Engineer: The target is the helix-turn-helix type 11 domain-containing protein from an Erysipelotrichaceae bacterium: MNLIILNRLKKGRENAVKKDELMAITNLKERAVINEIAYLRAVGVPILSNTQEGGYYLPGTKEEAEDYIRSMDSRAKKIFTSSKATKQWLKDNGYYEQQELF

The starting nanobody, numbered sequentially along its chain, is: QVQLVESGGGLVQAGASLRLSCAASGSLDGILILQMGWYRQAPGKQRELVAAIAPKIGRTNYADSVKGRFTISRDRAKNMVYLQMNSLKPEDTAVYYCNFVLFSGGTVSESWGQGTQVTVSS

This is the structural model for those sequences.
């Protein structure tokens, strides 16, 4: 668990910390920083991000957290939708005896 | 405030086993436990990580010097953490500290126990 990253994160979208800054203070490459952020989220830290501006921050307001959740829920729905055709192909071609895919 | 109390230390012969326990007391309301761990410090040496567990995901990690001999575990209901120490060696002699990494109110903090002495004689 990378406490250097966690200690640098600040509350509020206006205080977002850019990926490049996190790379600099940790001496990690970009992918390693992304992986450390994913680990911190997995252990329960509510790290928000913004695809337009980039950067990572902690919730400063209820609205920031709710906006992030709506964005992630929308992405999750698109991911599920994108798998439907392949699930149907598996059923149509007899690879699953039925009900396992819900 | 979260307070940690270690127990189970003592004097044993090489090859023996000990089980350390760490009990958390105080309010955990609004507190996320990111990590539970055991550290040790021998005289004249720096404190070192022995074992850690991430309670939300169940992932463990160990110092190379204790892999295969020590096992970290937790009681989910009671916020207790344990260290089973098998095949003890004189070089395991140290004060053992329990540590929680906590997240609350947007801030990370650490809680430490006062330590329990483990002495392994040859």
């Amino acid at each position: 668990m990378n406490l250097i990253i966690l200690n640098r994160l600040k509350k509020g979208r206006e205080n977002a910390v850019k990926k490049d800054e996190l790379m600099a203070i940790t001496n990690l490459k970009e992918r390693a920083v992304i992986n450390e952020i994913a680990y911190l989220r997995a252990v329960g830290v509510p790290i928000l991000s913004n695809t337009q501006e980039g950067g990572y921050y902690l919730p400063g307001t209820k609205e920031e957290a709710e906006d992030y959740i709506r964005s992630m829920d929308s992405r999750a729905k698109k991911i599920f939708t994108s798998s439907k055709a392949t699930k149907q192909w598996l059923k149509d071609n007899g690879y699953y005896e039925q009900q396992e895919l819900f | 405030q979260v307070q940690l109390v270690e127990s189970g230390g003592g004097l044993v012969q090489a090859g023996a086993s000990l089980r350390l326990s760490c009990a958390a007391s105080g309010s955990l309301d609004g507190i996320l436990i990111l990590q539970m761990g055991w550290y040790r410090q021998a005289p004249g040496k720096q404190r070192e990580l022995v074992a850690a567990i991430a309670p939300k995901i169940g992932r463990t990690n160990y110092a190379d010097s204790v892999k295969g001999r020590f096992t970290i575990s937790r009681d989910r209901a009671k916020n207790m953490v344990y260290l089973q120490m098998n095949s003890l060696k004189p070089e395991d002699t140290a004060v053992y500290y329990c540590n929680f990494v906590l997240f609350s109110g947007g801030t990370v903090s650490e809680s430490w126990g006062q330590g329990t002495q483990v002495t392994v004689s040859s």

Analyst: All structures and binding outcomes here are computed predictions, not assay results.

Engineer: What's the likely effect of Leu34Gln + Gly106Ser in the binder?

Analyst: Likely a large loss in binding, so both are dropped. Leu34 in CDR1 rests against the target's Met1, Val43 and Val45, while Gly106 in CDR3 only grazes its Lys11 and Leu58. The mutant has no reliable pose to inspect. A polar amide may suit that hydrophobic patch poorly, but this pair cannot separate the mutations.

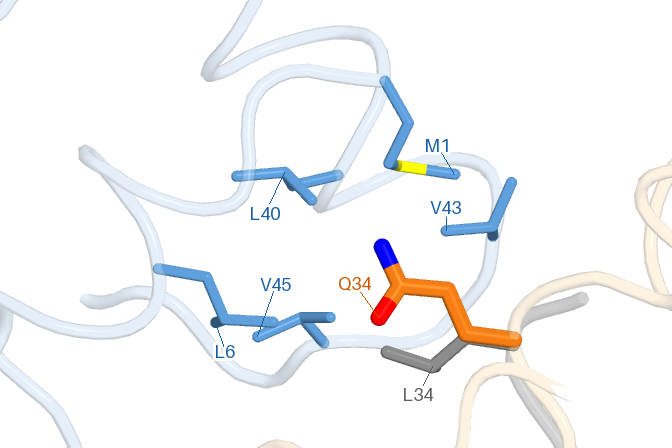
Leu34Gln near target Met1, Val43 and Val45, with the old side chain gray, the new one orange and target residues blue. These views use one predicted model apiece and draw its polar contacts as dashes; the description keeps to bonds found in a majority of the models.

Engineer: Does binding get worse or better with Gln35Glu + Lys56Ala?

Analyst: Most likely neither, and the starting design stays. Position 35 in CDR1 still touches the target's Met1, and position 56 in CDR2 still touches its Val43. Those contacts apparently survive changes in charge and length.

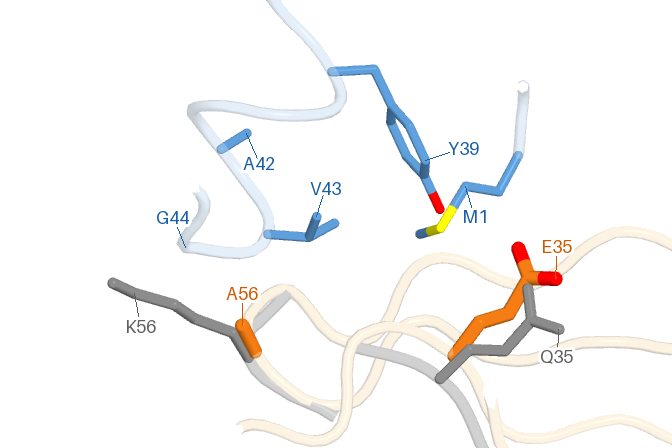
Gln35Glu and Lys56Ala near target Met1 and Val43.

Engineer: True or false: Val101Ile would outperform the best design so far.

Analyst: True, it is predicted to bind better, and it is kept. Valine at this CDR3 position meets the target's Met1, and isoleucine also reaches Leu3. The extra carbon probably extends the hydrophobic packing, although the binder's Gln35 loses touch with Met1.

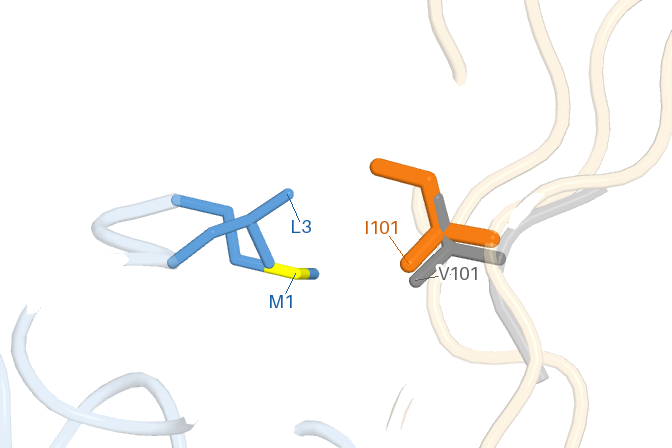
Val101Ile beside target Met1 and Leu3.

Engineer: Is binding gained or reduced with Lys56Arg?

Analyst: Neither; predicted binding is about the same, so lysine stays. Both side chains are long and positively charged, and both lie against the target's Val43 and Gly44, where a helix gives way to a loop.

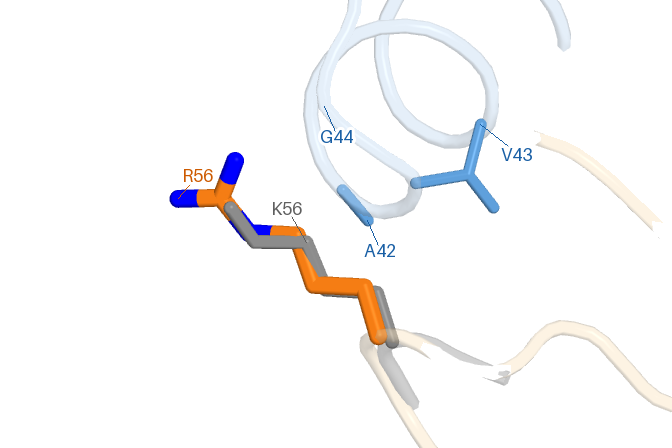
Lys56Arg beside target Val43 and Gly44.

Engineer: What's the likely effect of Gly106Phe?

Analyst: Likely no real change, and it isn't kept. Where glycine hardly reaches the target, the ring lies against its Lys11, Leu58 and Pro59. The binder's Val108 also picks up target Leu3, but its Phe103 loses target Leu58, so the gains and the loss may cancel.

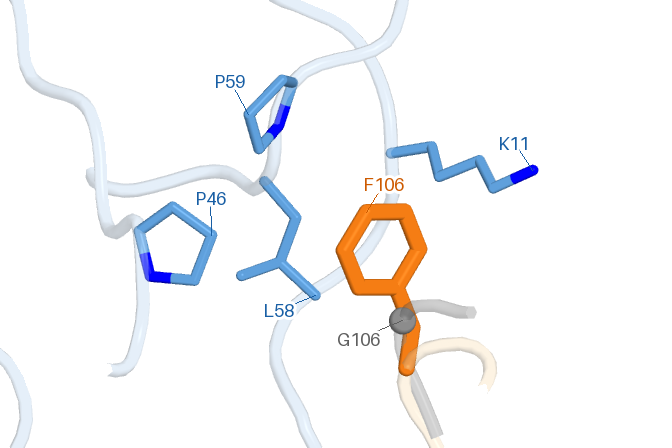
Gly106Phe among target Lys11, Leu58 and Pro59.

Engineer: Does Gly106Val make binding worse or better?

Analyst: Most likely neither, so glycine stays. Valine turns a glancing contact with the target's Lys11 into a firmer one, but that alone seems to add little.

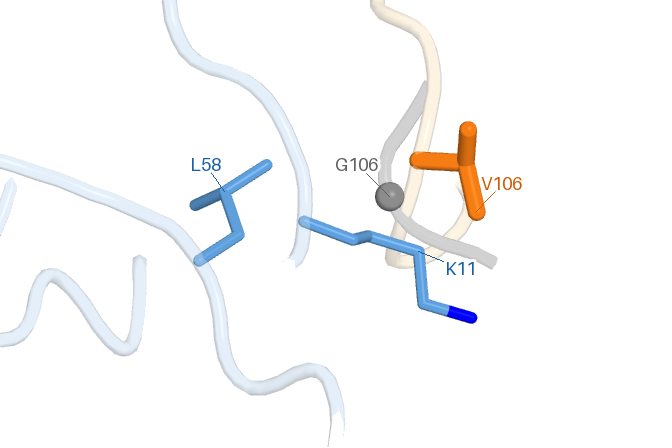
Gly106Val near target Lys11 and Leu58.

Engineer: True or false: Phe103Leu would outperform the best design so far.

Analyst: False, it is expected to bind worse and is dropped. Phe103 in CDR3 spans the target's Leu6, Val45 and Leu58, whereas leucine holds only Val45. Both are hydrophobic, so the ring's size and reach probably matter.

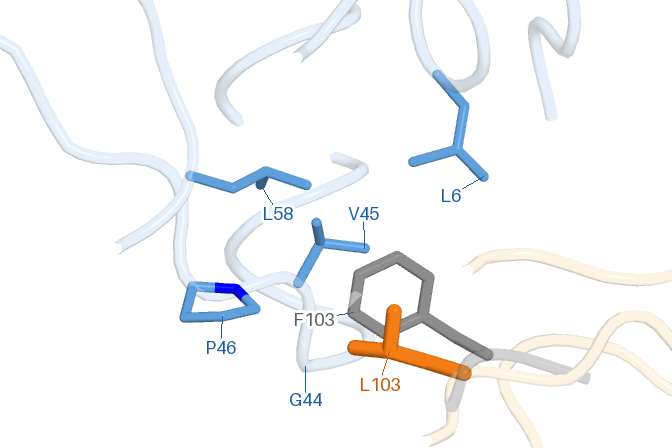
Phe103Leu near target Leu6, Val45 and Leu58.

Engineer: Is binding gained or reduced with Leu32Thr + Lys56Arg?

Analyst: Gained, by prediction, and both join Ile101 in the best design so far. Thr32 in CDR1 keeps leucine's contact with target Gly44, and Arg56 keeps lysine's with Val43 and Gly44. The binder's Leu34 now reaches Gly44 too. Lys56Arg alone makes no difference, which points to Thr32 or the combination; perhaps the smaller threonine lets CDR1 settle closer.

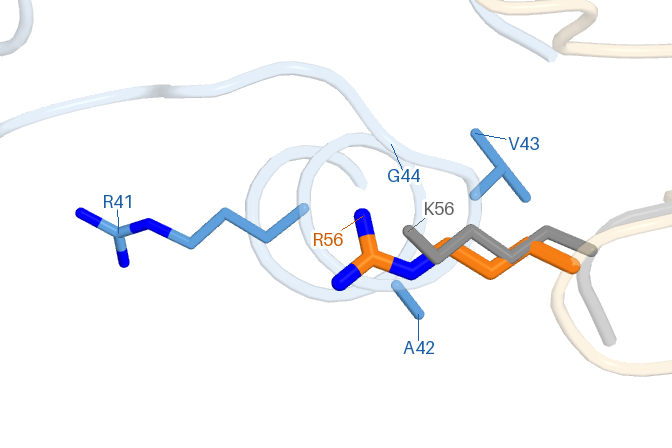
Lys56Arg, one mutation of the pair, beside target Val43 and Gly44.

Engineer: What's the likely effect of Gly106Ser by itself?

Analyst: Likely no real change, and it isn't kept. Serine sits more firmly against the target's Lys11 than glycine does, with no apparent benefit. Its harmlessness here suggests that Leu34Gln drives the loss in the first mutant, although the background differs.

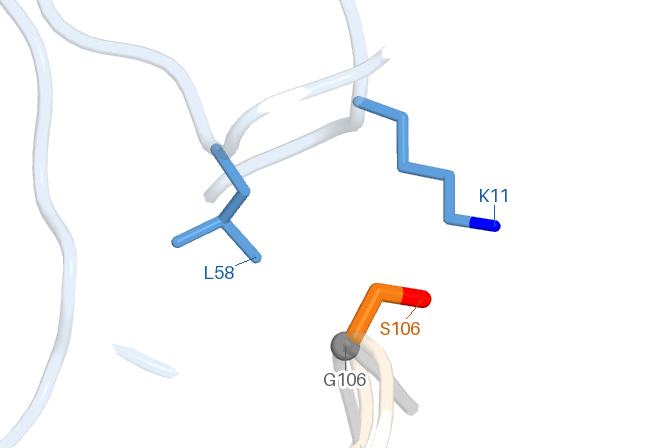
Gly106Ser near target Lys11 and Leu58.

Engineer: Does binding get worse or better with Gly106Leu + Glu110Gln?

Analyst: Better, most likely, and both are carried forward. Leucine fills out against the target's Lys11, Leu58 and Pro59, while the binder's Phe103 gives up Leu58 and its Thr32 eases off Gly44. Position 110 in CDR3 loses its negative charge and still only brushes target Leu3. Phenylalanine at 106 reaches the same residues without a gain, so added contact is not the whole explanation. Leucine's shape, the charge removal or both could be responsible.

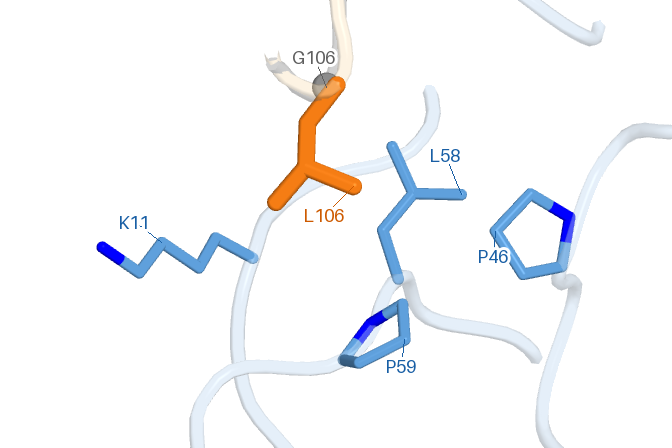
Gly106Leu among target Lys11, Leu58 and Pro59.

Engineer: True or false: Asp29Ser + Ala54Pro would outperform the best design so far.

Analyst: False, it is predicted to bind far worse, and neither is kept. Position 29 in CDR1 has no lasting target contact either way, and position 54 in CDR2 only skims target Tyr39 and Val43. Yet the binder's Arg56 loses Val43 and Gly44, and its Ile57 loses Ala42, though its Gln35 regains Met1. Proline's rigid backbone may reshape CDR2, but Asp29Ser could contribute too.

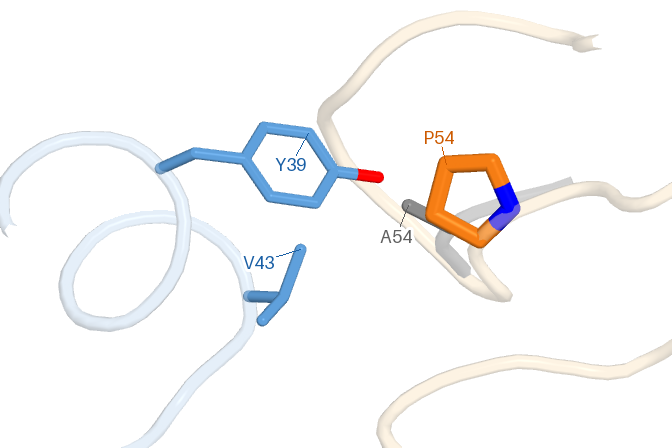
Ala54Pro near target Tyr39 and Val43.

Engineer: Is binding gained or reduced with Ile57Tyr + Gln110Tyr?

Analyst: Greatly reduced in the prediction, so both are dropped. Tyr57 in CDR2 keeps isoleucine's contacts with the target's Tyr39, Ala42 and Val43, and Tyr110 presses more closely on its Leu3. Elsewhere, the binder's Leu34 loses Gly44 and its Ile101 loses Met1. One or both bulky rings may shift the binder out of place.

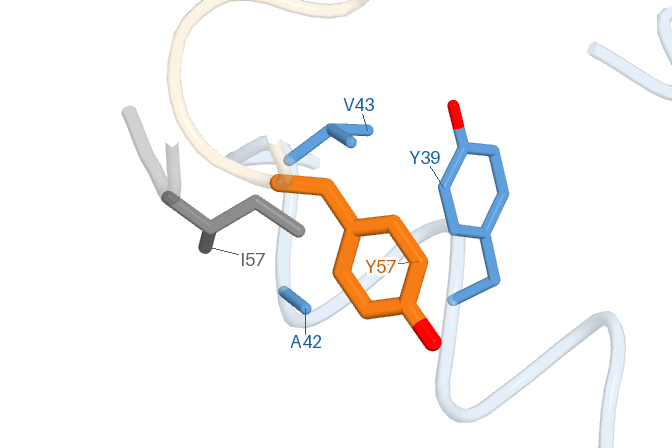
Ile57Tyr against target Tyr39, Ala42 and Val43.

Engineer: What's the likely effect of Val108Ser?

Analyst: Likely no real change, so valine stays. Serine keeps this CDR3 position's contact with the target's Leu6 and adds a hydrogen bond to Asn7 in the same helix. That bond may merely offset the cost of shedding water and losing hydrophobic surface.

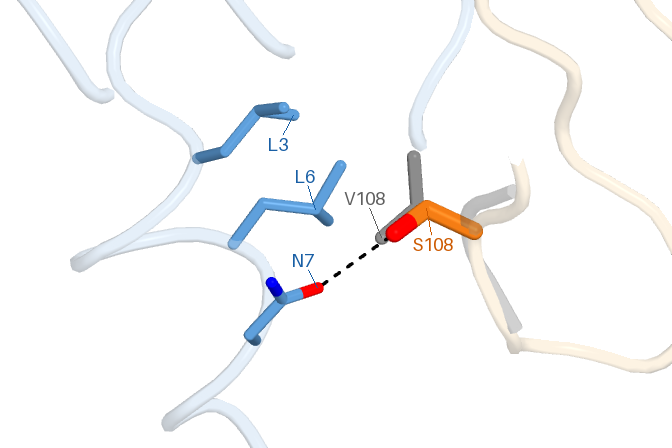
Val108Ser beside target Leu6 and Asn7.

Engineer: Is binding worse or better with Ser104Arg + Val108Pro?

Analyst: Most likely neither, and the pair isn't kept. Position 104 in CDR3 makes no consistent target contact as serine or arginine. Pro108 keeps valine's contact with target Leu6 and also touches Asn7, again suggesting that this position accepts various compact side chains.

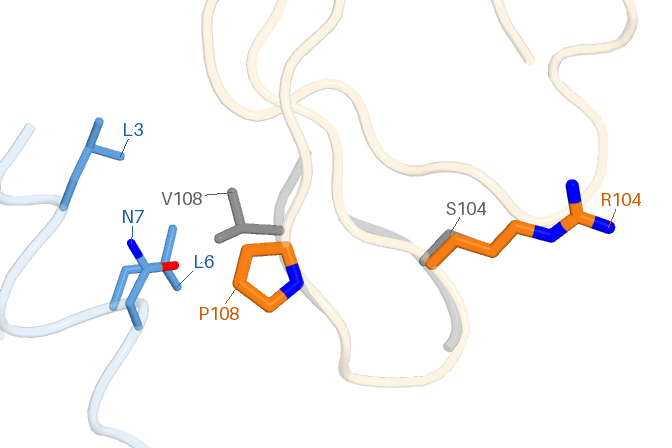
Ser104Arg and Val108Pro, with target Leu3, Leu6 and Asn7.

Engineer: True or false: Thr32Phe + Arg56Val would outperform the best design so far.

Analyst: False, it is expected to bind far worse and is discarded. Beforehand, Thr32 lightly touches the target's Val43 and Gly44, and Arg56 lies against them. The mutant gives no dependable pose, so contacts cannot explain the loss. A large ring at 32 might crowd this spot, or branched valine might fit poorly at 56.

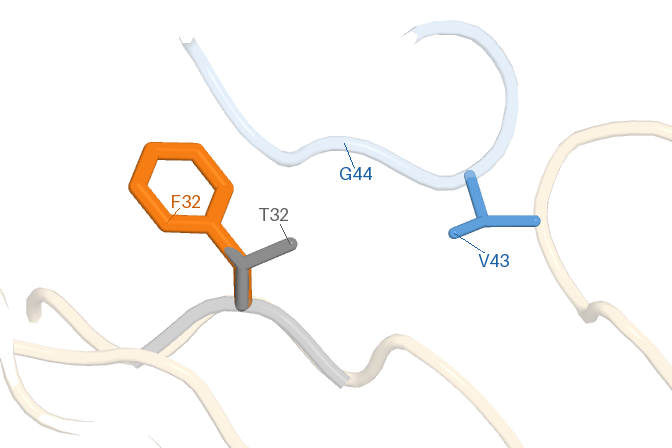
Thr32Phe laid onto the earlier design's pose, near target Val43 and Gly44.

Engineer: Is binding gained or reduced with Arg56Gly + Leu106Ile?

Analyst: Sharply reduced, by prediction, so neither is kept. Gly56 lets go of the target's Val43 and Gly44, and the binder's nearby Arg59 loses target Tyr39. Isoleucine, which branches closer to the backbone than leucine, holds target Lys11 but misses Leu58 and Pro59. Both sites lose packing, and either could be to blame.

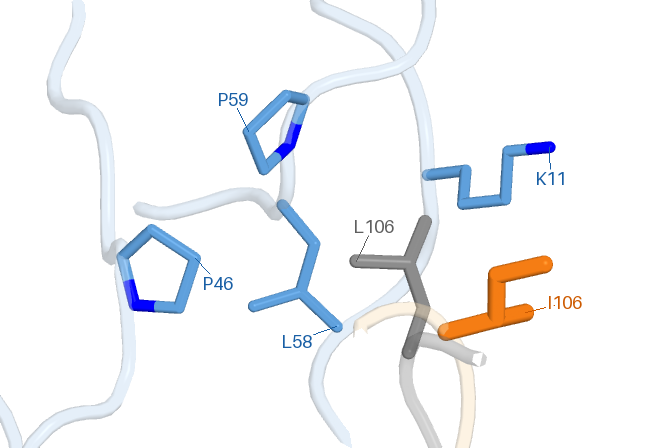
Leu106Ile near target Lys11, Leu58 and Pro59.

Engineer: What's the likely effect of Arg56Tyr + Leu106Ser?

Analyst: Likely a large loss in binding, and both are dropped. Tyr56 keeps the target's Val43 but loses Gly44. Ser106 keeps its Lys11 but loses Leu58 and Pro59, although the binder's Phe103 recovers Leu58. Thinner packing at both sites is a plausible cause, but their shares can't be separated.

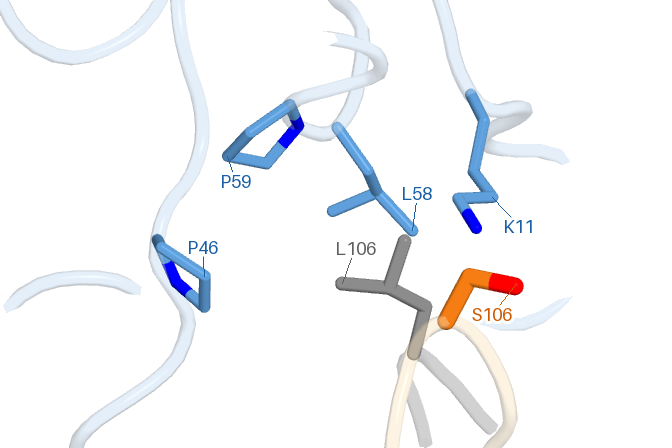
Leu106Ser near target Lys11, Leu58 and Pro59.

Engineer: Which design is best overall?

Analyst: The one carrying Leu32Thr + Lys56Arg + Val101Ile + Gly106Leu + Glu110Gln. It is predicted to bind far better than the starting nanobody, with moderate confidence in the modelled interface. Its sequence is: QVQLVESGGGLVQAGASLRLSCAASGSLDGITILQMGWYRQAPGKQRELVAAIAPRIGRTNYADSVKGRFTISRDRAKNMVYLQMNSLKPEDTAVYYCNFILFSGLTVSQSWGQGTQVTVSS

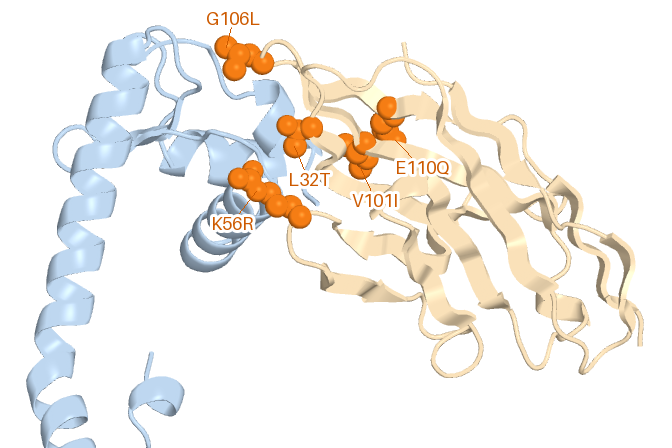
The final complex, with the target pale blue, the binder pale orange and side chains that differ from the start as orange spheres.

Engineer: What does this target want from a binder?

Analyst: The predictions favor well-fitted hydrophobic packing. In CDR3, they favor isoleucine at 101 against the target's Met1 and Leu3, and a phenylalanine ring at 103 over its Leu6, Val45 and Pro46. These have the clearest support from single mutations. Leucine at 106 covers target Lys11, Leu58 and Pro59, though its predicted gain comes paired with neutral Gln110. The binder's position 108, on target Leu6, accepts valine, serine or proline.

In CDR1, the predictions favor hydrophobic Leu34 against the target's Met1 and Val43 to Val45, with small Thr32 nearby. In CDR2, aliphatic Ile57 covers target Tyr39, Ala42 and Val43, and Arg59 also meets Tyr39. Arg56 lies along target Val43 and Gly44, but lysine and alanine are tolerated there in earlier designs, so its charge may not be essential.

They disfavor shrinking the binder's Phe103 to leucine. With less certainty, since each comes from a paired mutant, they disfavor glutamine at 34, proline at 54, aromatic rings at 32, 57 or 110, and replacing Arg56 and Leu106 together. An added contact or hydrogen bond often leaves predicted binding unchanged, so it should be weighed against what the rest of the interface gives up.